# Fitting a minibinder to a Sphingobium DUF6285 protein

Our starting design was a 64-residue minibinder with three helices, set against a DUF6285 domain-containing protein from Sphingobium.

The target: MQDEPGASELLDAVARFLRDDLGRLGQGETRFHALVTANAVDLARREIDLAPGFDEAERQRLSVLLGEDGDCRTLNALLCARLRSGALTADDPLVGEHLWLTTMEKLAVDQPHYSANLRARKMVRPTRFTDSHLRAADEKGGATNARKTKHESSH

The starting binder: MDFDNYSLEERKKFVYKFLLLIYPNPEDDITIADAIVENEELLEYFFELFIDFMEDYFEKFEEE

The two are predicted to dock like this:
Amino acid sequence: MQDEPGASELLDAVARFLRDDLGRLGQGETRFHALVTANAVDLARREIDLAPGFDEAERQRLSVLLGEDGDCRTLNALLCARLRSGALTADDPLVGEHLWLTTMEKLAVDQPHYSANLRARKMVRPTRFTDSHLRAADEKGGATNARKTKHESSH
Amino acid sequence: MDFDNYSLEERKKFVYKFLLLIYPNPEDDITIADAIVENEELLEYFFELFIDFMEDYFEKFEEE
């Protein structure tokens, strides 16, 4: 834990060397291997940079959603058990929002170019999934237009 | 690219495969993917995400 963000900076430098120096000057198989390795190094770097914050955000959403405390592994197992049993369903807007946000976080690590493009458009796409502070505002607005069925709302 | 003519079953299949790529834990991933594709509102959101991802992916191949 002692070398953050130093480890991230070292991995960034390695990926740049593999891509910009070795990959650009290499030919055929050497160039291919350098570029593939650079991508793997960049993935590891993004995990170091992003995963702690995403893991804590995921844990916090799960804790609220499930009414339990625990680490992400334990809480995800509980989420899945409740989904399998029917005690929770994806009709719950907190479940839907959680699954969407978790997917966005995983894409930011795995597909950073696409994730950056999606973030530029996010205000268009996820208008129906309110974050937690917007859900509180929904309560004061009367009948919500979020994930409710077309019938009456109730408290 | 225009994917608007996919049947319900085709949309479920594409979203399911897409989610298994994103969620690499087999036991939990199946449960999460099933929950998403069997909910019609979530399926719509995730299918739009899948289409956006595929369009972005193919646009990269058009750049040299």

The binder's first helix and following loop lay near target Thr103 and Lys106. Its second helix rested on target Cys80, Leu83 and Leu99, and its third ran from target Trp100 to Tyr114. Every structure and outcome here was estimated by computation, and none was measured.

## Trial 1

With Y23N/I32R/D56E, the complex was predicted to be looser than with the starting design. Binder Tyr23 had lain against target Thr102 and Lys106 and hydrogen-bonded to Leu99 and Thr103, whereas the shorter Asn reached only Lys106. Binder Arg32 lost target Cys80, while Glu56 kept the old contacts. Losing the ring plausibly hurt, though the whole binder also shifted.

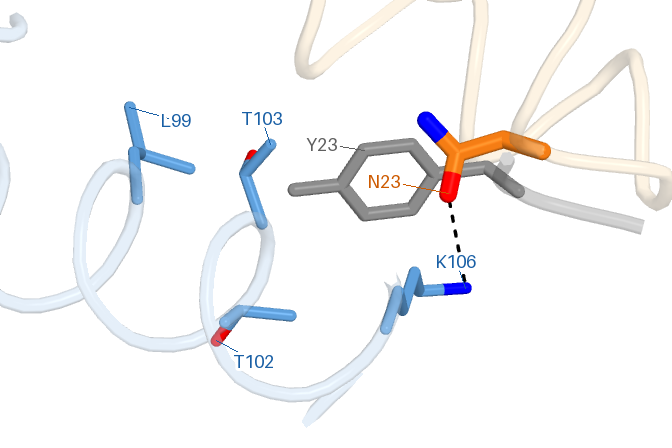
Y23N beside target Leu99, Thr102, Thr103 and Lys106, with the old side chain gray, the new orange and target residues blue. Dashes in these pictures mark polar contacts in a single prediction; the text follows the consensus of the predictions, so the two can differ.

## Trial 2

Once I22M/N39M/F46M was in the sequence, predicted affinity was far lower. No reliable placement emerged, so we have only the old contacts. Binder Ile22 and Phe46 had both pressed on target Thr103, and flexible methionines may have fitted less snugly. Nor could methionine replace binder Asn39's hydrogen bond to target Asp91.

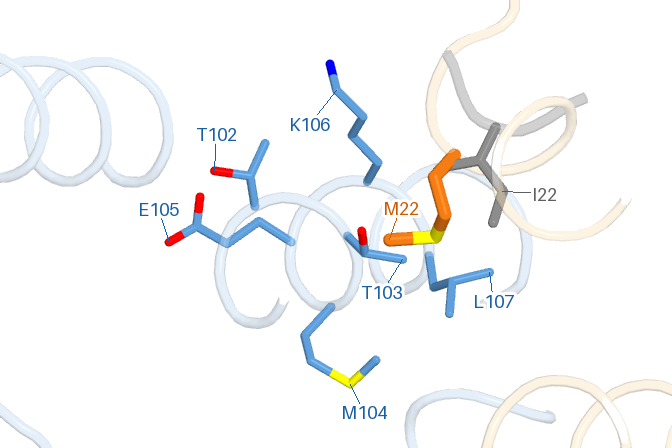
I22M, overlaid on the earlier pose, near target Thr103, Lys106 and Leu107.

## Trial 3

Under L19M/D28L/L49A, the modelled interface became weaker. Binder Leu49 had nestled among target Trp100, Met104, Tyr114 and Leu118, but Ala kept only a backbone hydrogen bond to Tyr114. Emptying that hydrophobic pocket seems the likeliest cost. Binder Met19 still just grazed the target, and Leu28 added a contact with target Asn76.

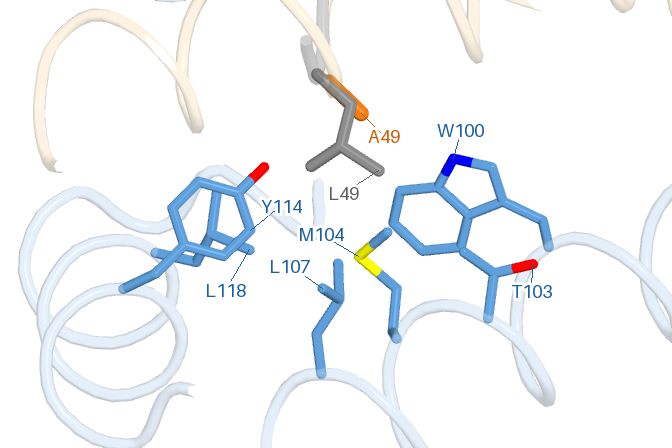
L49A among target Trp100, Met104, Tyr114 and Leu118.

## Trial 4

Owing to Y23E/I36N/D56Y, the complex was expected to weaken greatly. The binder found no convincing pose. Its Tyr23 and Ile36 had both met target Leu99, and smaller, polar replacements may have served that patch poorly. We could not separate out the effect of Tyr56, which replaced an Asp beside target Tyr114.

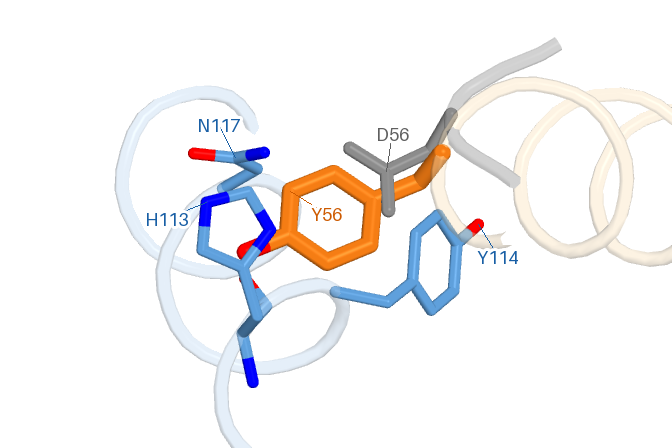
D56Y, overlaid on the earlier pose, near target His113, Tyr114 and Asn117.

## Trial 5

F46H/D52Y/K60R had little effect on predicted binding, so we kept the starting design. Binder His46 held the ring's place against target Trp100 and added a hydrogen bond to Thr103. Binder Tyr52 traded a salt bridge with target Arg121 for contact with Met123, and Arg60 reached target His113. Binder Ile22 and Ile32 lost contacts as the pose moved, so gains and losses may have cancelled.

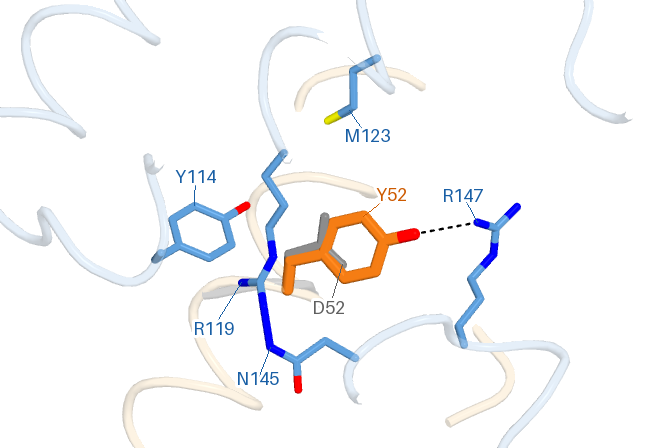
D52Y near target Tyr114 and Met123, with the old binder overlaid on the new pose.

## Trial 6

The complex bearing A35Q/F46L/F53M was likely far looser than with the best design so far. Binder Gln35 gained a hydrogen bond to target Ala90's backbone, and Met53 reached target Leu107. But binder Leu46 lost target Thr103, and Leu49 slipped off target Trp100. Extra contacts apparently could not make up for disturbing the hydrophobic center.

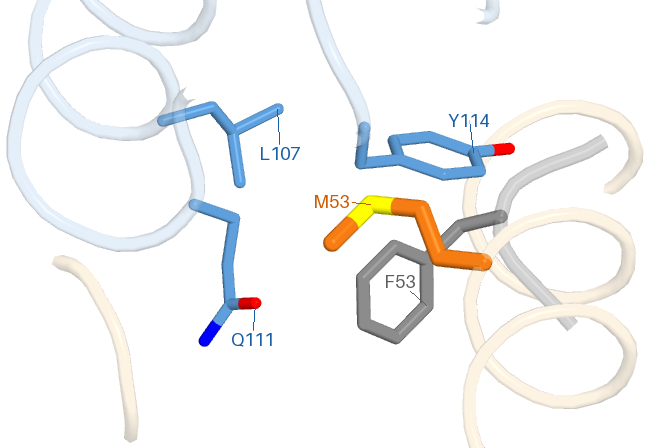
F53M beside target Leu107, Gln111 and Tyr114.

## Trial 7

With L19F/L42A/D52E in place, affinity was computed to be much lower. The binder's position was left uncertain. Its Leu42 had covered target Gly96 and Phe129, a span Ala probably could not fill. The other swaps enlarged a residue skimming target Thr103 and lengthened the acid paired with target Arg121.

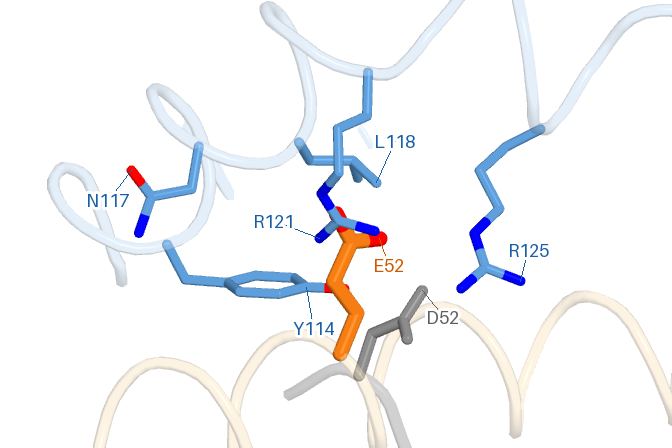
D52E, overlaid on the earlier pose, near target Tyr114, Arg121 and Arg125.

## Trial 8

Under L19N/F53A/D56V, the predicted interface became much weaker. No trustworthy pose remained. Binder Phe53 and Asp56 had both leaned on target Tyr114, so removing the ring, along with Asp56's hydrogen bond to target Asn117, may have loosened that end. Binder position 19 also turned polar.

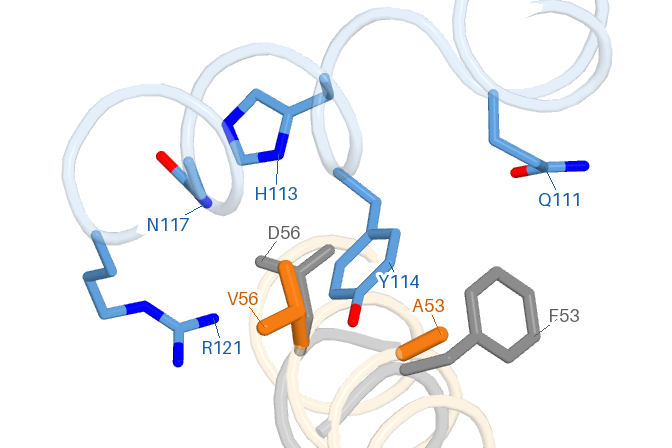
D56V/F53A, overlaid on the earlier pose, near target Gln111, Tyr114 and Asn117.

## Trial 9

With I32V/E41R/K60I, the modelled complex held about as before, and the swaps were set aside. Binder Val32, one carbon shorter, lost target Cys80 but kept Leu99. Binder Arg41 only brushed the target, and Ile60 met target His113. These modest changes seemed tolerable together.

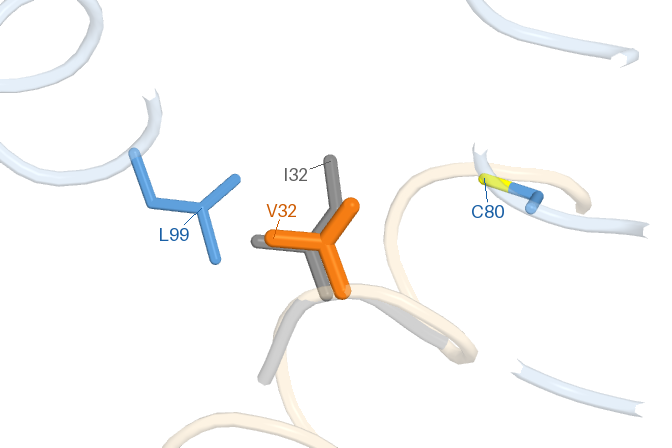
I32V beside target Cys80 and Leu99.

## Trial 10

I22E/N39M/D52V sharply weakened predicted binding. We obtained no dependable arrangement. Binder Ile22 had sat against target Thr103, Lys106 and Leu107, where a partly buried charge could be costly. The other swaps removed the binder groups that had bonded to target Asp91 and Arg121.

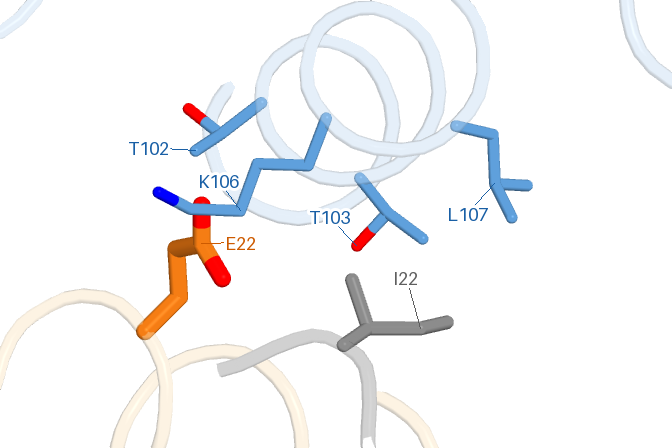
I22E, overlaid on the earlier pose, near target Thr103, Lys106 and Leu107.

## Trial 11

The complex bearing L19F/E27A/Y45F was likely looser than with the best design so far. Binder Phe45, lacking Tyr's hydroxyl, left target Trp100 and Arg128, kept Phe129 and picked up Pro126. Binder Phe19 and Ala27 made only glancing contact, and the pose shifted. These contacts offered no clear explanation.

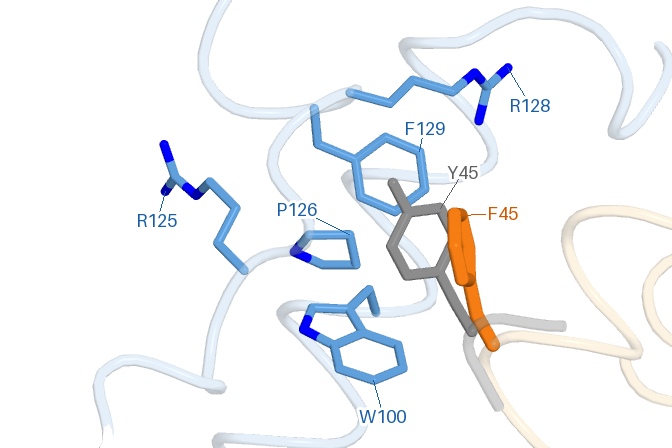
Y45F near target Trp100, Pro126, Arg128 and Phe129.

## Trial 12

Once E27Y/A35I/D52E was in, expected affinity was far lower. The binder could not be placed reliably. Its Ala35 had sat against target Leu83, and Ile, like Gln earlier, may have been too bulky. Binder position 27 had lacked a steady contact, while Glu52 kept the charge suited to target Arg121. The cause stayed unresolved.

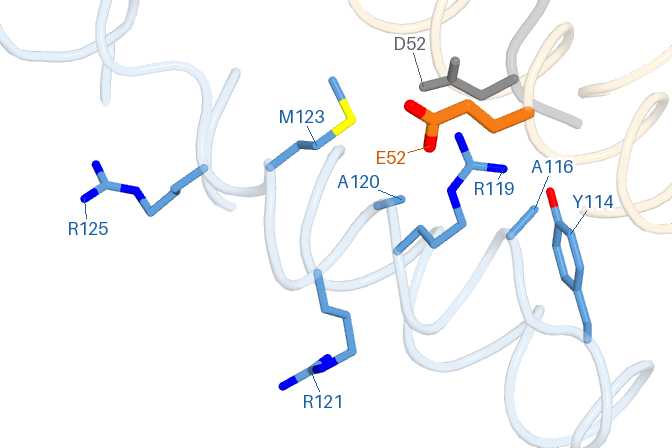
D52E near target Tyr114, Arg121 and Met123.

## Trial 13

Under L42Q/Y45H/D52A, the computed interface became far weaker. No credible pose appeared. Binder Leu42 and Tyr45 had shared target Phe129, and both became more polar, while Ala52 could not pair with target Arg121. Any of these could have contributed.

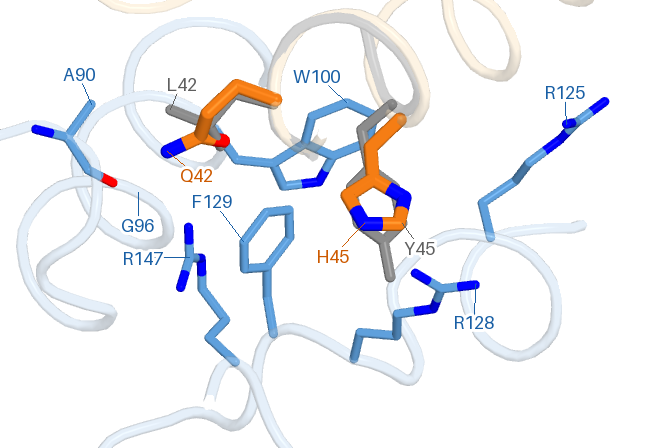
L42Q/Y45H, overlaid on the earlier pose, near target Gly96, Trp100 and Phe129.

## Trial 14

Owing to E44Q/Y45E/D56Y, the complex was predicted to strengthen, and this became the best design so far. Binder Glu45 gave up Tyr's contacts with target Trp100, Arg128 and Phe129 for a salt bridge with Arg125, something neither Phe nor His could offer. Binder Tyr56 lay against target Tyr114 and Asn117, Tyr57 gained a hydrogen bond to target Gln111, and Gln44 had no steady partner.

Charge pairing and aromatic packing may both have helped. Tyr56 had also appeared in trial 4, a reminder that a group's outcome need not reflect each swap.

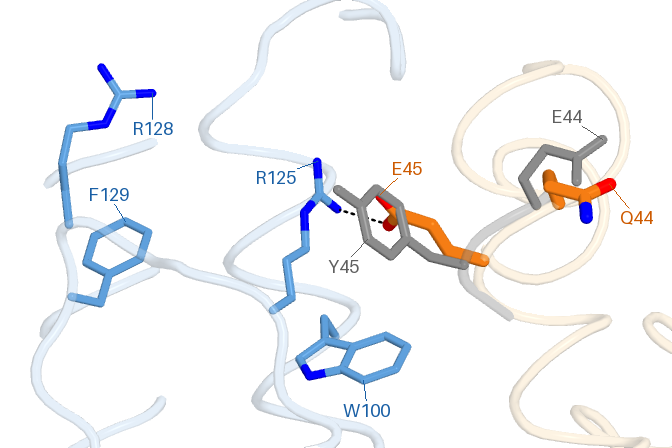
Y45E/E44Q near target Trp100, Arg125, Arg128 and Phe129.

## Trial 15

Y16K/A33I/N39S, added to that design, improved predicted binding and was carried forward too. Binder Ser39 kept Asn's hydrogen bond to target Asp91 but dropped one to Ala90's backbone. Binder Glu41 now formed a salt bridge with target Arg125, and Leu42 reached target Ala90. The smaller Ser may have let its neighbors settle, though binder Lys16 and Ile33, without steady target contacts, could have acted indirectly.

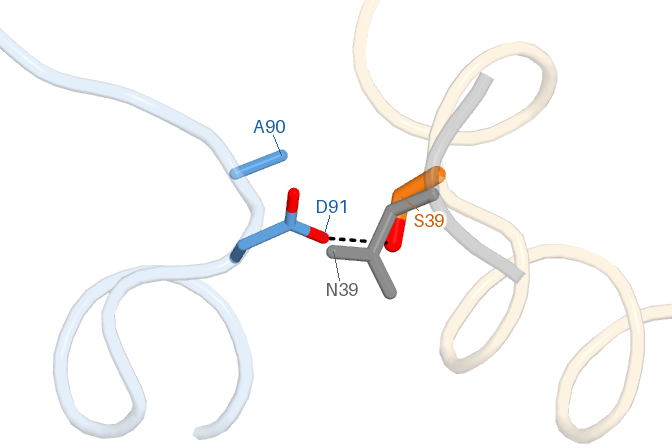
N39S beside target Ala90 and Asp91.

## Trial 16

The complex bearing L19A/L21M/Y23K was likely looser than with the best design so far, and we dropped these swaps. Binder Lys23 lost Tyr's hydrogen bond to target Thr103 and its contact with Thr102, merely grazing the like-charged Lys106. Binder Ala19 and Met21 had no lasting target contact. As in trial 1, the missing ring was a plausible cause.

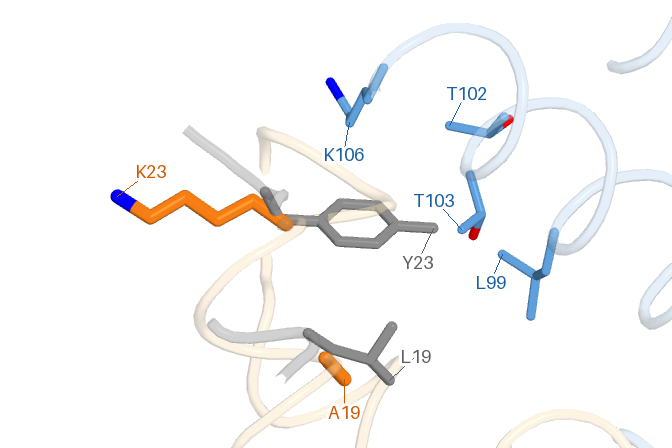
Y23K/L19A near target Leu99, Thr102, Thr103 and Lys106.

## What this target wants from a binder

The best design overall came from trial 15. It carried Y16K/A33I/N39S/E44Q/Y45E/D56Y and was predicted to bind far better than the start, with a confidently modelled interface.

Its sequence: MDFDNYSLEERKKFVKKFLLLIYPNPEDDITIIDAIVESEELLQEFFELFIDFMEYYFEKFEEE

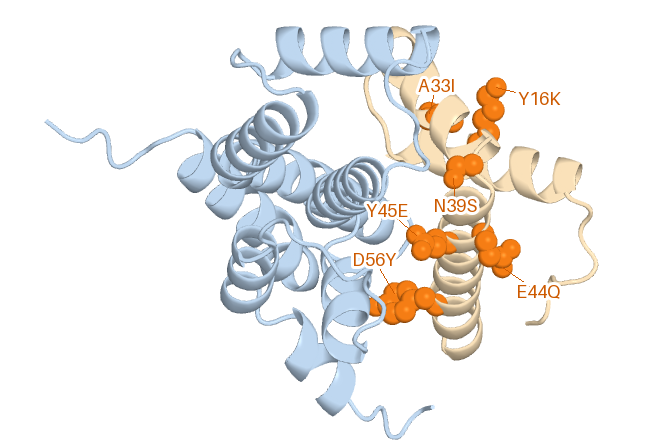
The final complex, with the target pale blue, the binder pale orange and side chains changed from the start as orange spheres.

Because swaps came in groups, our lessons are inferences. The predictions favor a hydrophobic center, with binder Leu49 among target Trp100, Met104 and Leu118, and a ring at binder position 46. They favor keeping binder Ile22 and Tyr23 against target Thr103 and Lys106, a small Ala35 against target Leu83, and nonpolar binder residues at 32, 36 and 42.

Around that center, they favor binder Phe53 and Tyr56 on target Tyr114, a small hydrogen-bonding Ser39 at target Asp91, and binder Glu41 and Glu45 facing target Arg125. Binder Asp52 paired with target Arg121, although a variant with Tyr there held its own.

The predictions argue against shrinking binder Leu42, Leu49 or Phe53, enlarging Ala35, or replacing Ile22 or Tyr23 with charged side chains.